Side-chain edits in a minibinder against a Streptomyces WXG100 protein

The target was a Streptomyces protein, a WXG100 family type VII secretion target.

Target sequence: MADPELQELSKRATQLRSLADHIDGLADSPHKYATTTMKKWAGPHADHTRGELKKWQTKCHDVAEELRKEARECDKTVKEAKKP

Starting binder sequence: MSKKLKKLFKKIDKLYNEIKKISGDPSKNKKKLKRALKKARKLVDESDKLKKEIYDQFGDNPSIVRAMSLISSFVEFFKMMIEAIKAYYLNIQ

Predicted structure:
């Protein structure tokens, strides 16, 4: 019979990956806006906004990878606990 | 993930697409720009109210806190997009 604590840990891994995927989806939006909608915009406001959108994309991606690393640690703990 | 968090992500995506459409013809969509800004502020409020539920469900470790902070400040990104549209098309060329 599976340990309820191990079942919760496996559920947490799934939830962390789902959150990571949604955060990554946020990263796509700033990148597309800067490279399509704003492509021909000129001036210091446009330059600043494109720069901030790129920084935002990087932050989203970094946090998503942190969440996925945590999910892998959860899975590793579950796997090690099930060893004979 | 909770239904509330999934709904929040859907609202964020919908608002992004709304602002993108407005940037196609901002002078005809001034009222929509004002409405979009109001929606962005409401999403910040929704995101902040959700934090307790998310921390109860996921825990409040650094990565989760950072994720919720990103969601909240993504709405500040919408405000920046709106100001850029105003500067480029409506006030400053």
């Amino acid at each position: 019979m599976a340990d309820p604590e191990l079942q919760e840990l496996s559920k947490r891994a799934t939830q962390l990956r789902s959150l990571a995927d949604h955060i990554d989806g946020l990263a796509d939006s700033p990148h597309k806006y800067a490279t399509t909608t704003m492509k021909k915009w000129a001036g210091p406001h446009a330059d600043h906004t494109r720069g901030e959108l790129k920084k935002w994309q990087t932050k989203c991606h970094d946090v998503a990878e942190e969440l996925r690393k945590e999910a892998r640690e959860c899975d590793k703990t579950v796997k090690e606990a099930k060893k004979p | 993930m909770s239904k509330k968090l999934k709904k929040l992500f859907k609202k964020i995506d919908k608002l992004y697409n709304e602002i993108k459409k407005i940037s196609g013809d901002p002078s005809k969509n001034k009222k929509k720009l004002k409405r979009a800004l109001k929606k962005a502020r409401k999403l910040v409020d929704e995101s902040d109210k959700l934090k307790k539920e998310i921390y109860d469900q996921f825990g409040d470790n650094p990565s989760i806190v950072r994720a919720m902070s990103l969601i909240s400040s993504f709405v500040e990104f919408f405000k920046m997009m709106i100001e850029a549209i105003k500067a480029y098309y409506l006030n400053i060329q």

All structures and binding outcomes here were predicted, and none was checked by experiment.

The first mutant carried F9Y. Phe9, in the binder's first helix, lay against target Leu19, His22 and Leu26. The mutant was predicted to bind more weakly than the starting sequence, which remained the working design. Tyr9 lost target Leu19, and binder Leu70 lost target Trp56. The added hydroxyl probably suited this leucine-lined patch poorly.

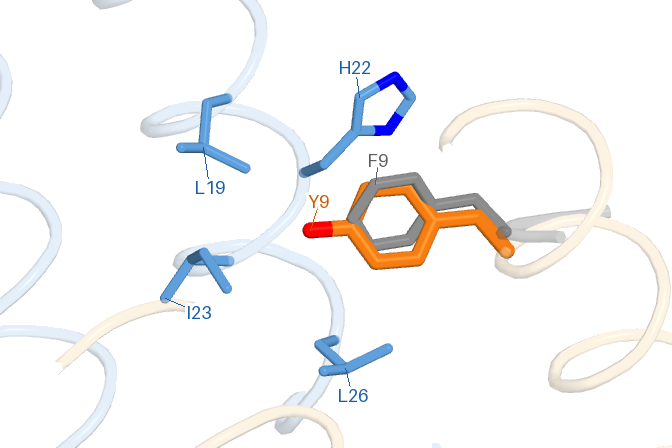
F9Y beside target Leu19, His22 and Leu26, with the old side chain gray, the new one orange and target residues blue. The close-ups each come from a single predicted structure, whose polar contacts are dashed; a bond that most other predictions lack is treated as absent in the text.

M1A and M81L changed a loop residue with no steady target contact and a third-helix residue touching target Tyr33. Of the two designs, the working design was by far the better predicted binder. Leu81 still touched Tyr33, while binder Tyr89 lost target Trp41 and other contacts formed. These shifts did not clearly explain the drop.

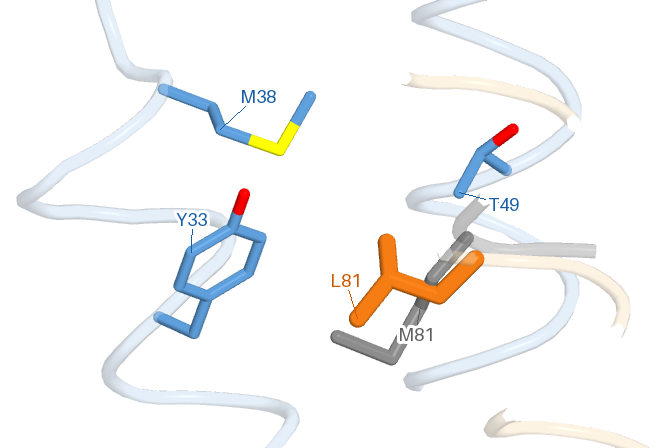
M81L with target Tyr33, Met38 and Thr49.

L70M replaced a third-helix leucine nestled among target Trp56, Lys59, Cys60 and Val63. The edit was predicted to be detrimental to binding. Methionine kept the same partners, so the contacts gave no explanation, although its flexible chain may have cost more to immobilize.

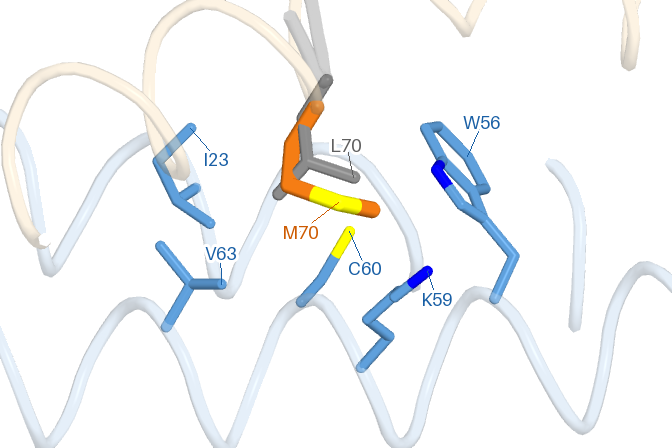
L70M with target Trp56, Lys59, Cys60 and Val63.

L5E and Y88L came together. First-helix Leu5 grazed target Leu19, while third-helix Tyr88 rested on target Trp41 and hydrogen-bonded to the Lys40 backbone. The pair was expected to make the binder much looser. The mutant could not be placed reliably on the target, so the new charge, the missing ring or both may have been responsible.

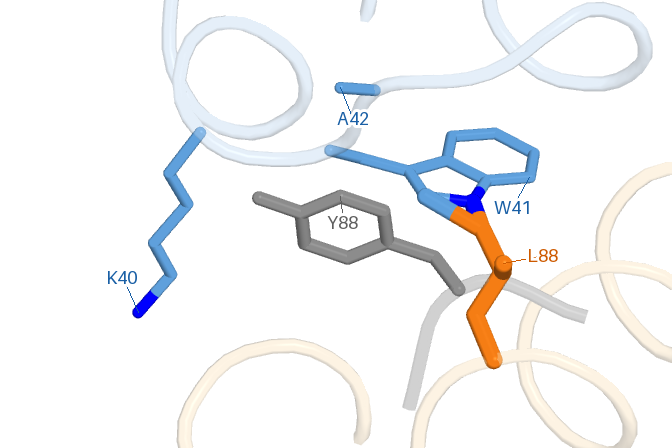
Y88L with target Lys40 and Trp41.

N61S and M81F altered a loop asparagine hydrogen-bonded to target Glu70 and the methionine touching target Tyr33. This mutant was predicted to bind more strongly and became the working design. Ser61 kept the hydrogen bond, Phe81 reached target Pro30 and Leu53 as well as Tyr33, and binder Ile64 gained target Leu16. The ring plausibly filled a hydrophobic space more fully, though neither edit was tested alone.

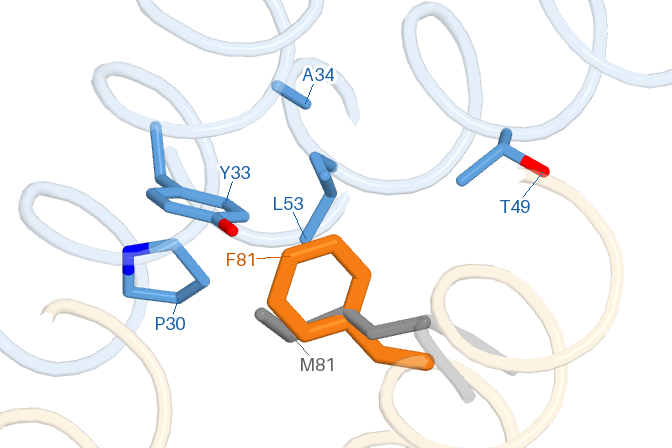
M81F with target Pro30, Tyr33 and Leu53.

S73G removed a third-helix side chain that lay against target Trp56. Compared with the working design, the mutant was the better predicted binder, and the edit was kept. Gly73 only brushed Trp56. Glycine usually destabilizes helices, but clearing a hydroxyl from beside the bulky indole may have outweighed that cost.

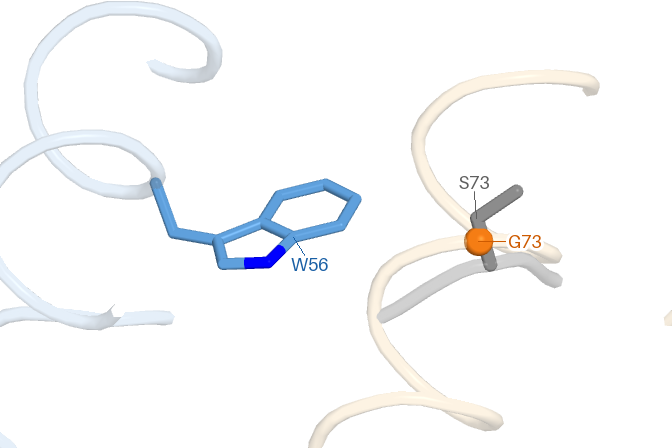
S73G with target Trp56.

S63A was paired with L70M. Third-helix Ser63 touched target Glu66 and Leu67 and hydrogen-bonded to Glu70, while Leu70 occupied the patch around target Trp56. The pair was predicted to harm binding. Ala63 retained only Glu66, and Met70 added target Ile23. Since L70M had already fared worse alone, it probably contributed here.

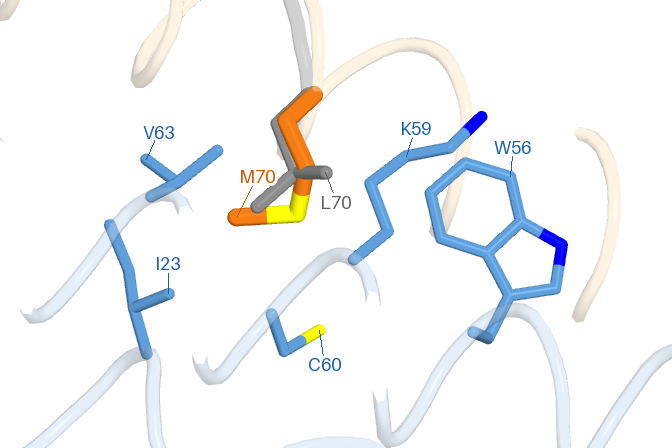
L70M with target Ile23, Trp56, Lys59, Cys60 and Val63.

L5N and I64E replaced the leucine grazing target Leu19 and a third-helix isoleucine resting on target Leu16. The modelled binder became much looser. Asn5 had no steady contact, while Glu64 kept Leu16 and formed a salt bridge with target Arg12. Binder Met1, Phe9 and Tyr16 each lost an interaction. The bridge may not have repaid placing a charge against leucine, or Asn5 may have unsettled the first helix.

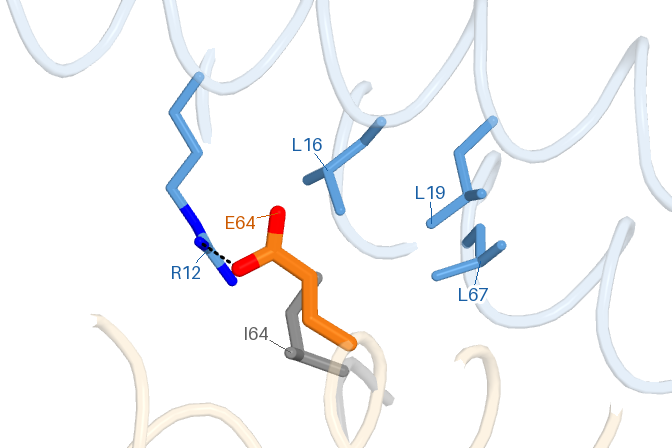
I64E with target Arg12 and Leu16.

S63Y and Y88M changed the serine bonded to target Glu70 and the tyrosine now lying against target Met38 and Trp41. The mutant was predicted to bind far more weakly than the working design. Met88 kept both partners, but Tyr63 touched only target Glu66. Binder Ser61 also lost Glu70, and Ile64 lost target Leu16, suggesting that the large ring displaced its neighbors. A cost from Y88M could not be excluded.

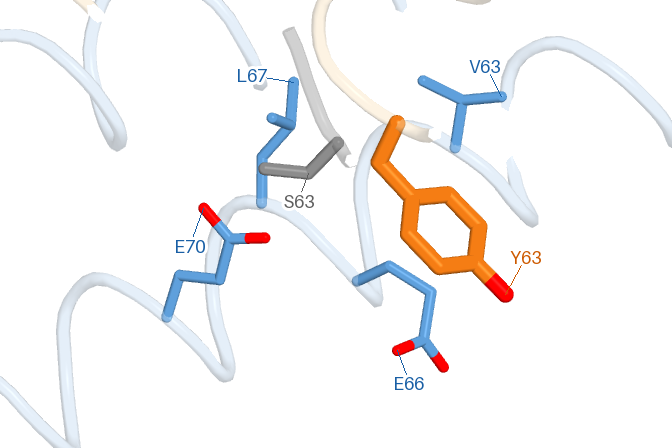
S63Y with target Glu66, Leu67 and Glu70.

K20Q and S23K altered a first-helix lysine touching target Tyr33 and a loop serine that by now had no steady contact. The better predicted binder was the mutant, which became the working design. Gln20 grazed target Ser29 and Tyr33, and Lys23 grazed target Thr37. Binder Tyr16 left Tyr33 and moved its hydrogen bond from the target backbone at Ser29 to that at Leu26. Such light new contacts explained little, but the helix may have settled more favorably.

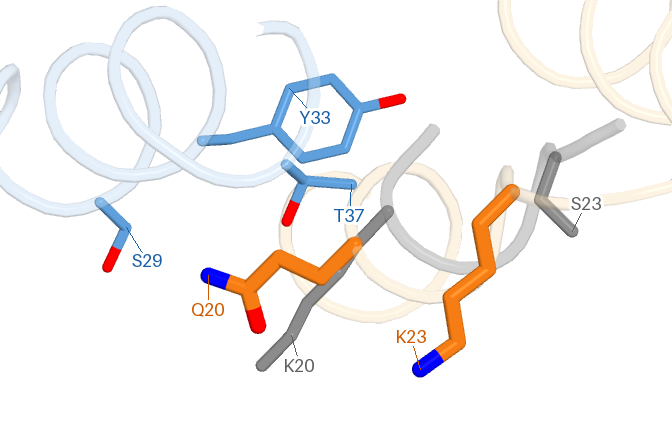
K20Q and S23K with target Ser29, Tyr33 and Thr37.

F58Y and A84R followed. Second-helix Phe58 touched target Gln15 and hydrogen-bonded through its backbone to target Arg12, while third-helix Ala84 met target Trp41 and His45. The pair was predicted to be about neutral and was not kept. Those contacts survived, and Arg84 added a hydrogen bond to target Thr49 and a salt bridge to Glu52. The cost of stripping water from these groups may have offset the new bonds.

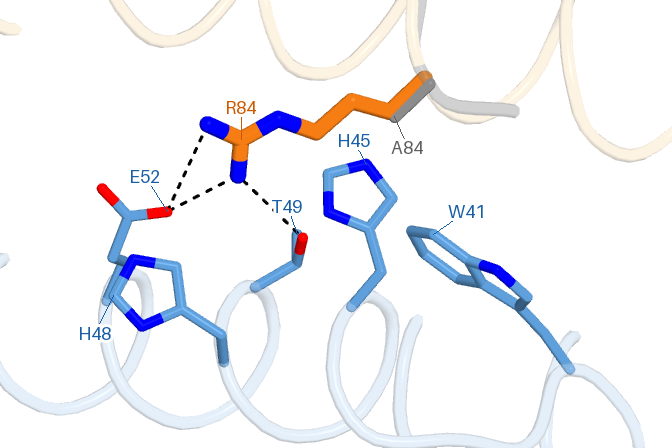
A84R with target Trp41, His45, Thr49 and Glu52.

F9L replaced the ring spanning target Leu19, His22 and Leu26. The edit was expected to loosen binding greatly. Leu9 reached only His22, and binder Tyr16 returned its hydrogen bond to target Ser29. Together with F9Y, this suggested that the site favored the reach of an aromatic ring without a polar tip.

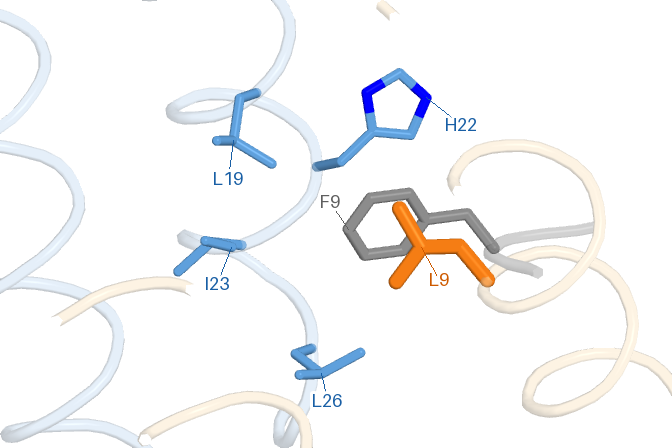
F9L with target Leu19, His22 and Leu26.

S63A, on its own, removed the hydroxyl bonded to target Glu70. Predicted binding was comparable to that of the working design, which was retained. Ala63 lost the bond but still touched target Glu66 and Leu67. The bond therefore seemed dispensable, which pointed to L70M in the earlier pairing.

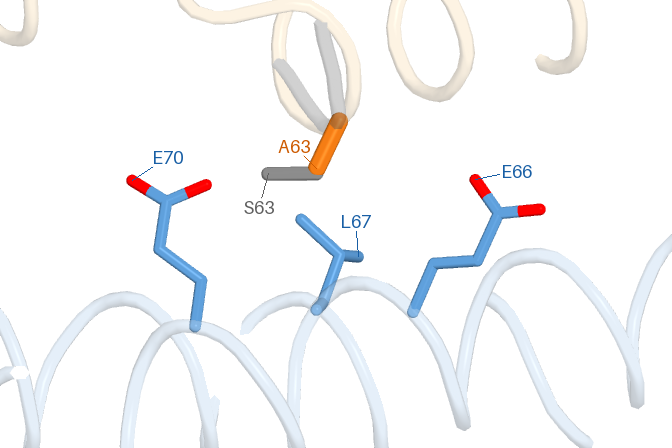
S63A with target Glu66, Leu67 and Glu70.

S61Y and I64A changed the loop serine bonded to target Glu70 and the isoleucine on target Leu16. Of the two designs, the working design was predicted to bind better. Tyr61 lay against target Arg12, Leu16 and Glu70 without the hydrogen bond, Ala64 only skimmed target Leu67, and binder Phe58 lost its bond to Arg12. The ring's new contacts apparently did not make up for these losses.

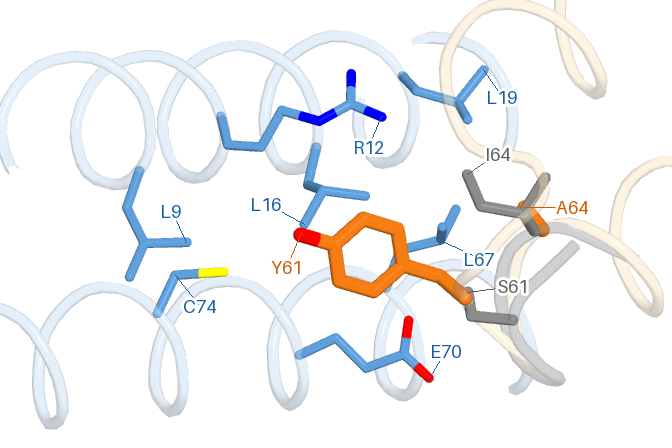
S61Y and I64A with target Arg12, Leu16, Leu67 and Glu70.

F9L and S63A together removed the ring on target Leu19, His22 and Leu26 and a hydroxyl bonded to target Glu70. The combination was predicted to be highly detrimental. Leu9 again held only His22, while Ala63 kept target Glu66 and Leu67. The single mutants implicated F9L.

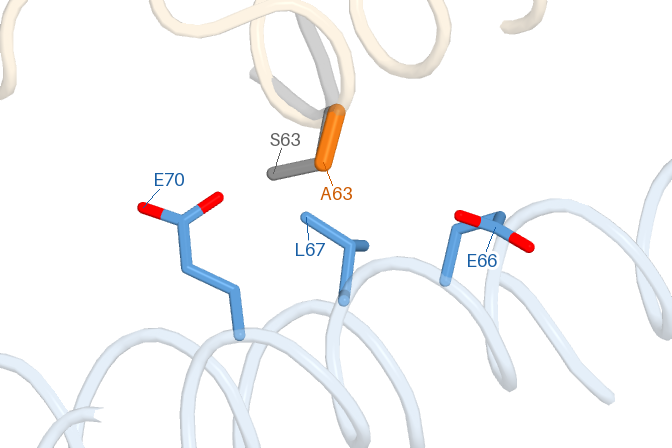
S63A with target Glu66, Leu67 and Glu70.

Y16I was combined with S63A. First-helix Tyr16 touched target Ser29 and Pro30 and bonded to the Leu26 backbone, while binder Ser63 bonded to target Glu70. The modelled binder was neither appreciably tighter nor looser, and the edits were not kept. Both bonds disappeared and Ile16 touched only Pro30, but binder Phe9 and Leu70 gained target Ile23, perhaps in compensation.

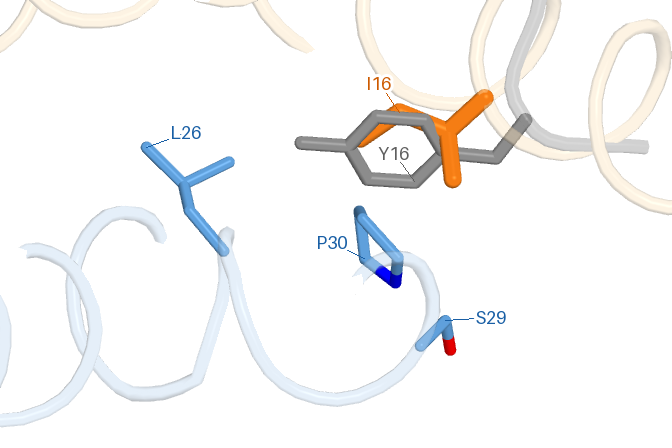
Y16I with target Leu26, Ser29 and Pro30.

The best design carried K20Q, S23K, N61S, S73G and M81F. It had a confidently modelled interface and was predicted to bind far better than the start.

Final binder sequence: MSKKLKKLFKKIDKLYNEIQKIKGDPSKNKKKLKRALKKARKLVDESDKLKKEIYDQFGDSPSIVRAMSLISGFVEFFKMFIEAIKAYYLNIQ

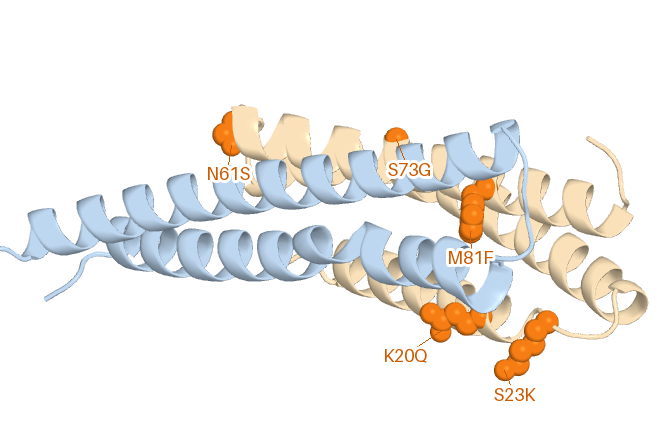
The final complex, with the target pale blue, the binder pale orange and side chains that differ from the start as orange spheres.

For this target, the predictions favored closely fitted hydrophobic side chains along its helices. On the binder, these were phenylalanine at position 9 against target Leu19, His22 and Leu26, leucine at 70 against target Trp56 and Val63, and probably phenylalanine at 81 against target Tyr33 and Leu53. Binder Phe74 and Phe77 also covered target Leu53 and Trp56 but were never varied. Binder Ile64 and Tyr88 seemed worth preserving, though the evidence came only from paired edits.

Around this core, the predictions favored glycine at binder position 73, small residues at 61 and 63, and Gln20 together with Lys23. They disfavored tyrosine or leucine at 9, methionine at 70, and the pairs that put tyrosine at 61 or 63 or a polar residue at 5. Polar bonds were a poor guide, since mutants that added them at 84 or removed them at 16 and 63 left predicted binding about the same.